The starting design was a helical minibinder of 65 residues, modelled against a bacterial dinitrogenase iron-molybdenum cofactor biosynthesis protein.

Target: MSIMKVAISVTKAGNDATLEMRFGRCPYFAVYDSDTQAYEWFENSGIKAASGAGTGASQALLDRGVEVVISGQFGPKAAQILNSAKVKMLLAPADLPLAETIAKWQAGNLKEYAIQRY

Starting binder: SDEELVERMKAVIRRRRVGDQNAAVEVVREFYRATGSREAAYKLLKYLFDDDEEAALRALEVVMR

Computed backbone of the complex, before any changes:
């Protein structure tokens, strides 16, 4: 089954965005549709949440049918939710340009985040 | 100061996300071993975990072992 939608935590809306390190506190998500090769951007409403930022961000991506998420780091609550929904979590360097991030994903050059217990 | 050190370590963590699912936490462990600063290590973990204080405190216990 081919992957259809990939979310990336990013600094801003737009093709000139770069990867954000923190999944739950990023200002925007970019959603790449591998069939159309187009992006949509949306604001992460969780960026200002007092608590549960990772939970809210995860739910927003699940509502959009995302199958893969790329970020610099995942918090434990976000990782639990995304993993239980069978969303693949991949790591990329912070500040990497959006287009380069997608190119690395397409080439199979991003490492998978593995769930850790704390 | 601890604040300057924390900011520099955030930059180090941003660069070291290669090959290891816990690489960022291991950077914090190395930092703690070098400095002995619980407070700075906690601030780094909280930052990494989307400001989740409970998760940061649990990880700090692991880091200090």
């Amino acid at each position: 089954m081919s992957i259809m939608k990939v979310a990336i935590s990013v600094t801003k809306a737009g093709n000139d965005a770069t990867l954000e390190m923190r999944f739950g506190r990023c200002p925007y998500f970019a959603v790449y549709d591998s069939d159309t090769q187009a992006y949509e951007w949306f604001e992460n409403s969780g960026i200002k949440a007092a608590s549960g930022a990772g939970t809210g961000a995860s739910q927003a991506l699940l509502d959009r049918g995302v199958e893969v998420v790329i970020s610099g780091q995942f918090g434990p609550k976000a990782a639990q939710i995304l993993n239980s929904a069978k969303v693949k979590m991949l790591l990329a360097p912070a500040d990497l340009p959006l287009a380069e991030t997608i190119a690395k994903w397409q080439a199979g050059n991003l490492k998978e985040y593995a769930i850790q217990r704390y | 100061s601890d604040e300057e050190l924390v900011e520099r370590m955030k930059a180090v963590i941003r660069r070291r996300r290669v090959g290891d699912q816990n690489a960022a936490v291991e950077v914090v462990r190395e930092f703690y071993r070098a400095t002995g600063s619980r407070e700075a290590a906690y601030k780094l973990l909280k930052y990494l975990f989307d400001d989740d204080e409970e998760a940061a405190l649990r990880a700090l216990e692991v880091v200090m072992r």

All structures and effects described here are computed predictions, unverified by measurement.

On binder helix 1, I13 and R17 lay against target M21, and R14 paired with target D95. In the following loop, Q21 and N22 reached target Q116. Helix 3 set Y47 against target M21 and R22, and F49 against target P76 and Y118. The acidic loop of D50, D51 and D52 met target G24, R22, R25 and K77, while helix 4 rested on target P76 and Y118.

Where A55→D was made, the binder's predicted affinity climbed. Alanine, on helix 4, had only rested against target P76. Aspartate kept that contact and added a salt bridge to target K77 and a hydrogen bond to its backbone. K77 begins a helical stretch, where exposed backbone NH groups typically welcome a short carboxylate, which may explain the gain. This mutant became the running best.

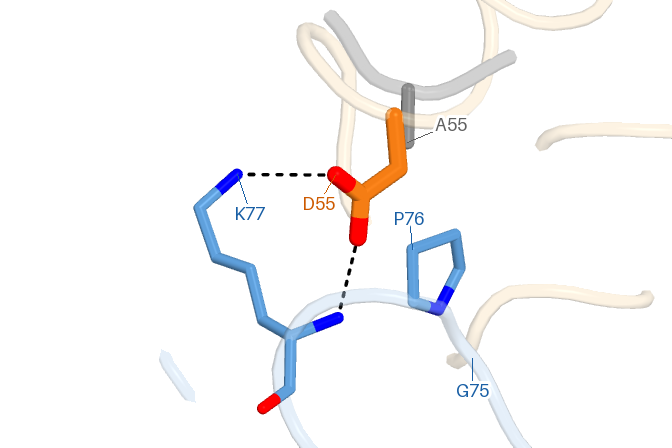
A55→D beside target G75, P76 and K77, with the old side chain gray, the new one orange and target residues blue. Only one of the repeated predictions is pictured each time, with dashes for its possible hydrogen bonds; the discussion ignores those that don't recur across predictions.

The mutant with Y47→P and F49→H was set against the running best, and its predicted binding was far inferior. It could not be placed reliably on the target. Proline may have distorted helix 3 where Y47 made a backbone hydrogen bond to target R22, and histidine is more polar than the phenylalanine that had covered target G75, P76 and Y118. Neither mutation was kept.

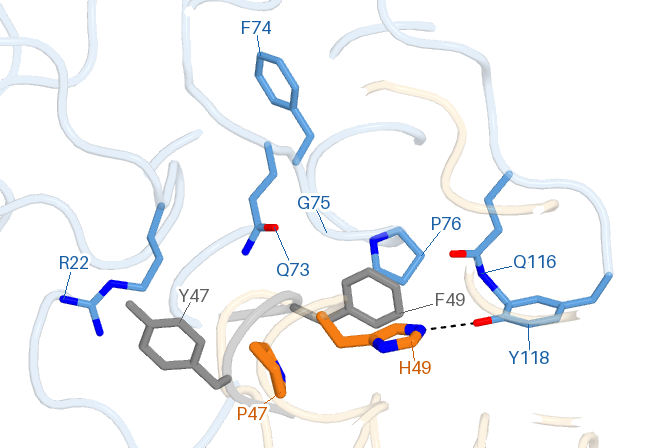
Y47→P and F49→H, with target R22, P76 and Y118.

The binder was changed by L48→F and F49→T, and what followed for modelled binding was impairment. Residue 48 traded target Q73 for M21, while binder I13 lost its contact with M21. Threonine at 49 reached only target P76, giving up G75 and Y118. A small side chain probably covered this patch poorly, though either mutation could have been responsible. Both were dropped.

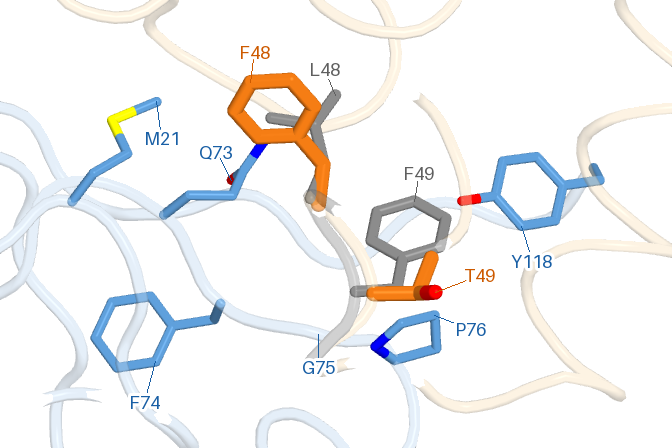
L48→F and F49→T among target M21, Q73, P76 and Y118.

Together, V18→F and L48→W made the binder bind worse in the prediction. On helix 1, valine had only grazed target G72, A92 and P93; phenylalanine lay against these and L91. Tryptophan at 48 added target M21 to Q73. However, binder I13 again lost M21, and binder F49 lost target G75. The larger rings may have displaced existing packing, and neither was retained.

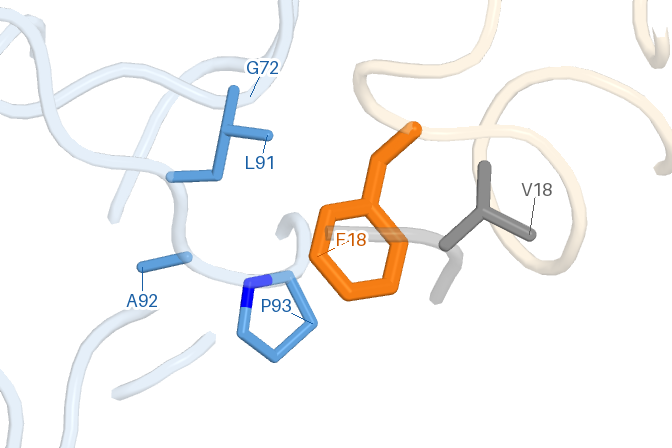
V18→F against target G72, L91, A92 and P93.

After I13→Q and Y47→S, the binder showed parity in predicted affinity with the running best. Glutamine still met target M21 and also reached G72. Serine gave up the tyrosine's packing but kept the backbone hydrogen bond to target R22 and added one to Q73. The binder shifted, bringing its M9 and K10 onto target M21 and breaking the salt bridges from its R14 to target E20 and D95. Gains and losses apparently balanced, and the running best stayed.

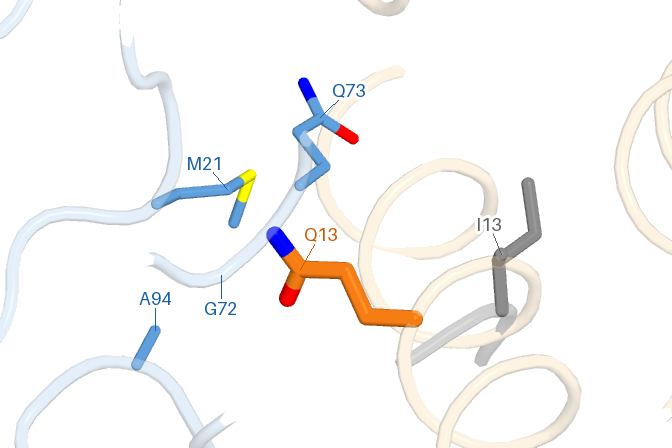
I13→Q near target M21 and G72, with the old binder superimposed on the new pose.

Where R17→W, G19→M and D55→W were made, computed affinity fell steeply. No dependable binding arrangement emerged. R17 had been lying against target P93, and G19 close to target L91 and K111. Tryptophan at 55 removed the carboxylate that held target K77, and the added bulk at any of these positions might have obstructed the fit. The mutations were discarded.

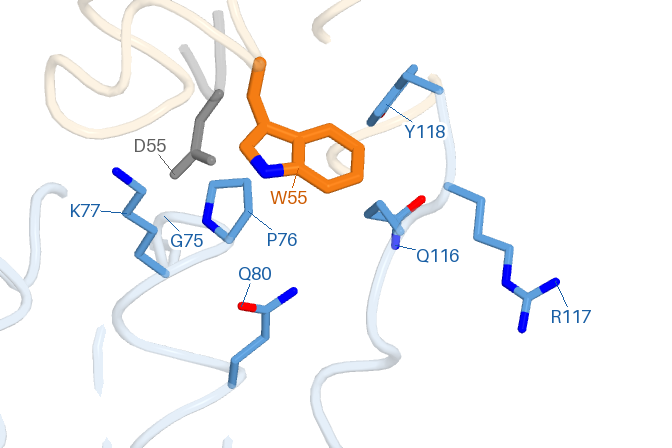
D55→W near target G75, P76 and K77.

The mutant carrying Q21→F and A59→M was predicted to be far inferior to the running best. Its position on the target was uncertain. Binder Q21 had hydrogen-bonded to target Y113 and the backbone of F74, which a phenyl ring cannot do, and A59 had sat against target Y118, where methionine would need more room. Crowding was plausible at either site, and neither mutation went forward.

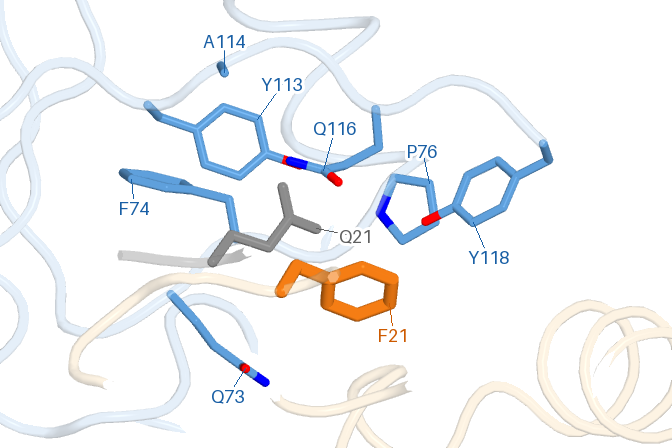
Q21→F with target Q73, F74, Y113 and Q116.

The binder was changed by R17→K, V18→A and D55→Q, with severe impairment of predicted binding. The model found no convincing placement. The helix 1 mutations shortened side chains near target P93, and glutamine at 55 was longer than aspartate and had no charge to offer target K77. The individual effects could not be separated, and all were set aside.

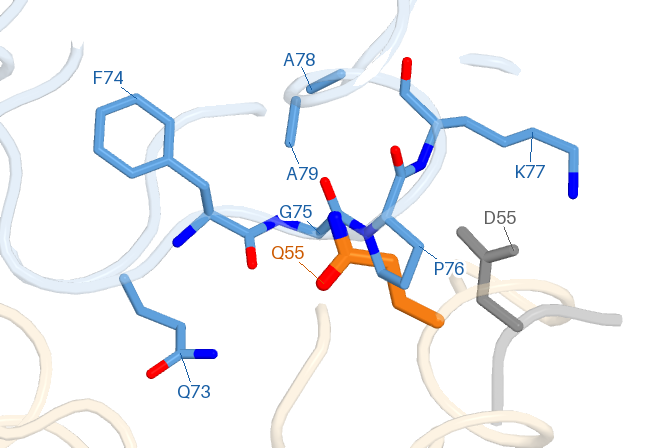
D55→Q near target P76 and K77, with the mutant superimposed on the earlier design's pose.

The pair R17→H and S37→N was predicted to make the binder bind better. Arginine had been lying against target P93, whereas histidine settled against target M21 and G72 and hydrogen-bonded to the G72 backbone, as arginine had in the starting design. A compact ring may hold that position more readily than a flexible chain. Loop residue 37 had no consistent target contact in either form, though an indirect contribution remained possible. Both mutations entered the running best.

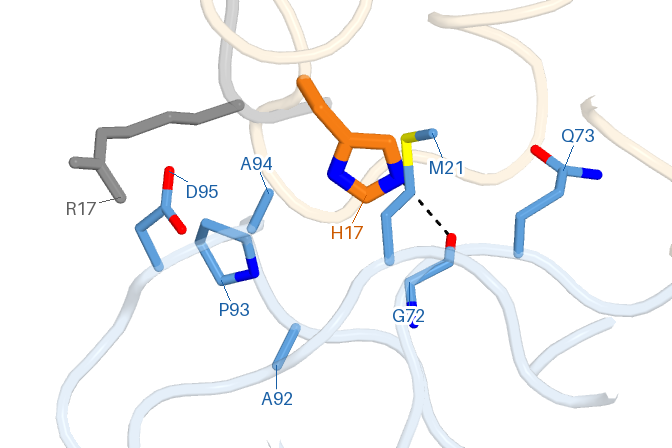
R17→H among target M21, G72 and P93.

After L48→K and D50→N, the binder showed a large loss in expected affinity. The complex could no longer be modelled with confidence. D50 had hydrogen-bonded to the backbone of target G24 and R25, a role that neutral asparagine may fill less well. Lysine at 48, replacing a leucine that skimmed target M21 and Q73, also brought positive charge toward an already basic region. Both were rejected.

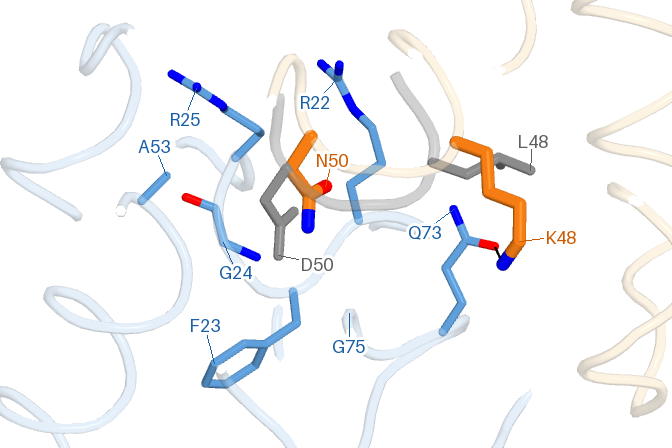
L48→K and D50→N near target R22, G24, R25 and Q73.

Where R14→K, E54→D and A59→E were made, predicted affinity was roughly preserved. Lysine kept the salt bridge to target D95 but not the one to E20, and aspartate at 54 still paired with target K77. Glutamate at 59 only brushed target Y118, and binder D55 lost its salt bridge to K77. Conserving the charges at 14 and 54 may have been enough. The running best was unchanged.

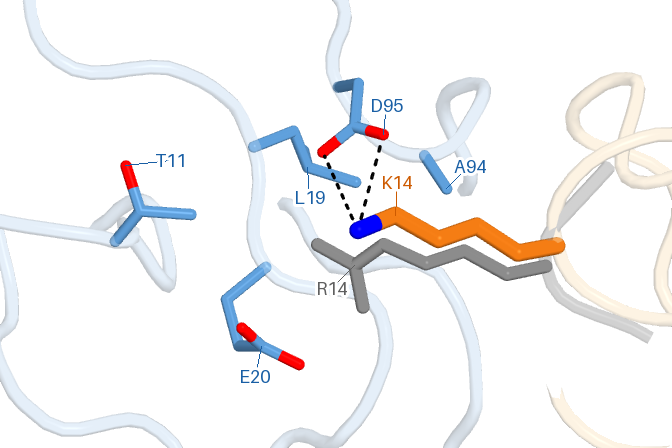
R14→K with target E20 and D95.

The mutant combining G19→P, Y47→F and E54→R proved far inferior in modelled binding. Phenylalanine reproduced the tyrosine's contacts with target M21 and R22. Arginine at 54, however, lost the salt bridge to target K77 and put a like charge near it. Proline at the end of helix 1 made little contact, and nearby binder H17 lost its hold on target M21 and G72. The charge reversal and the proline were the likelier causes, and nothing was kept.

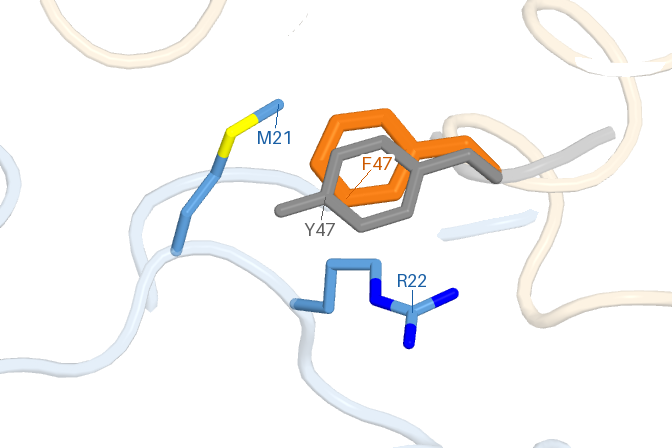
Y47→F beside target M21 and R22.

The binder was changed by N22→Q alone, and predicted binding was impaired. Asparagine had hydrogen-bonded to target Q116, but the longer glutamine scarcely reached it. Neighbouring binder Q21 also moved from target A114 toward Q73 and F74. The extra methylene seemed to unsettle the loop, so asparagine stayed.

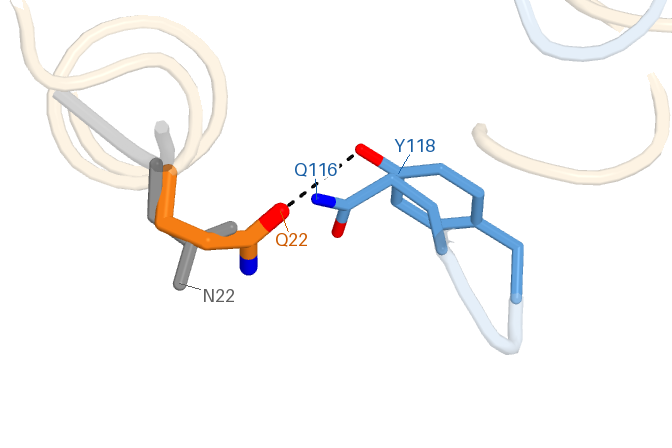
N22→Q near target Q116 and Y118.

The reversion D55→A made the binder bind far worse in the model. Alanine still touched target P76 but lost both the salt bridge and the backbone hydrogen bond to K77. Binder E54 also lost its pairing with K77, and binder V62 left target Y118. This single mutation suggested that aspartate anchored helix 4 as a whole, and D55 was retained.

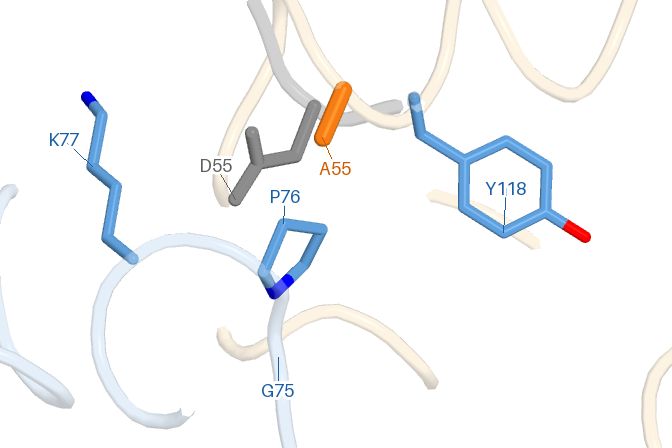
D55→A with target P76, K77 and Y118.

After H17→Q, D50→Y and A59→V, the binder showed a large loss in predicted affinity relative to the running best. It had no well-defined placement. The mutations removed the ring beside target M21 and G72, put a bulky aromatic where a carboxylate had met the backbone of target G24 and R25, and added branching against target Y118. Any of these could have been responsible, and none was adopted.

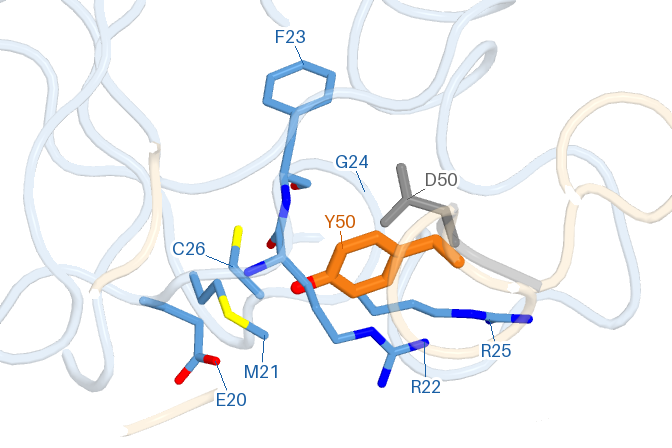
D50→Y near target R22, G24 and R25, with the mutant superimposed on the earlier design's pose.

Where V6→A, Q21→P and N22→G were made, predicted affinity climbed sharply. Binder Q21 had touched target L91, Y113, A114 and Q116; proline instead lay along target L91, A92 and P93. Glycine at 22 gave up the hydrogen bond to target Q116 and sat loosely near L91 and K111. Binder H17 gained target P93, although D55 lost its salt bridge to target K77. Proline and glycine often favor a tight turn, which may have seated the loop on this nonpolar stretch. Residue 6 made no lasting target contact, and no mutation was tested separately. All were carried forward.

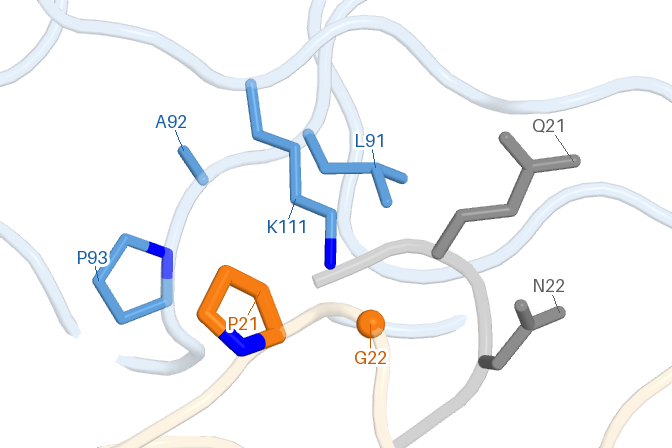
Q21→P and N22→G near target L91, A92, P93 and K111, with the old binder superimposed on the new pose.

That mutant was the best overall. It carried V6→A, R17→H, Q21→P, N22→G, S37→N and A55→D, had a confidently modelled interface, and was predicted to bind far better than the starting design.

Final binder: SDEELAERMKAVIRRRHVGDPGAAVEVVREFYRATGNREAAYKLLKYLFDDDEEDALRALEVVMR

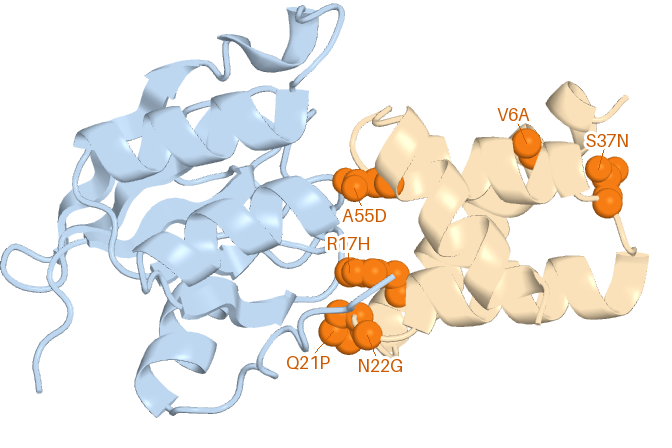
The whole final complex, with the target pale blue, the binder pale orange and side chains that differ from the start as orange spheres.

For this target, the predictions favored acidic binder residues along the basic loops: D50 at the G24 backbone, D51 at R22 and R25, and D52, E54 and D55 around K77. Aspartate at 55 had the clearest support, and its backbone hydrogen bond persisted even where its salt bridge did not. They also favored a positive residue at 14 for target D95, a compact hydrogen-bonding ring at 17 beside target M21 and G72, and a proline–glycine turn at 21 and 22 along target L91 to P93. Phenylalanine at 49 and alanine at 59 suited the surface around target P76 and Y118, while residue 47 seemed to matter more for its backbone bond to target R22 than for its ring.

The predictions disfavored removing the carboxylate at 55 and lengthening asparagine 22 to glutamine. With less certainty, since these came in combinations, they argued against losing the acid at 50, positive charge at 48 or 54, large aromatics at 18, 21 or 48, smaller polar residues at 49, and proline at 19 or 47.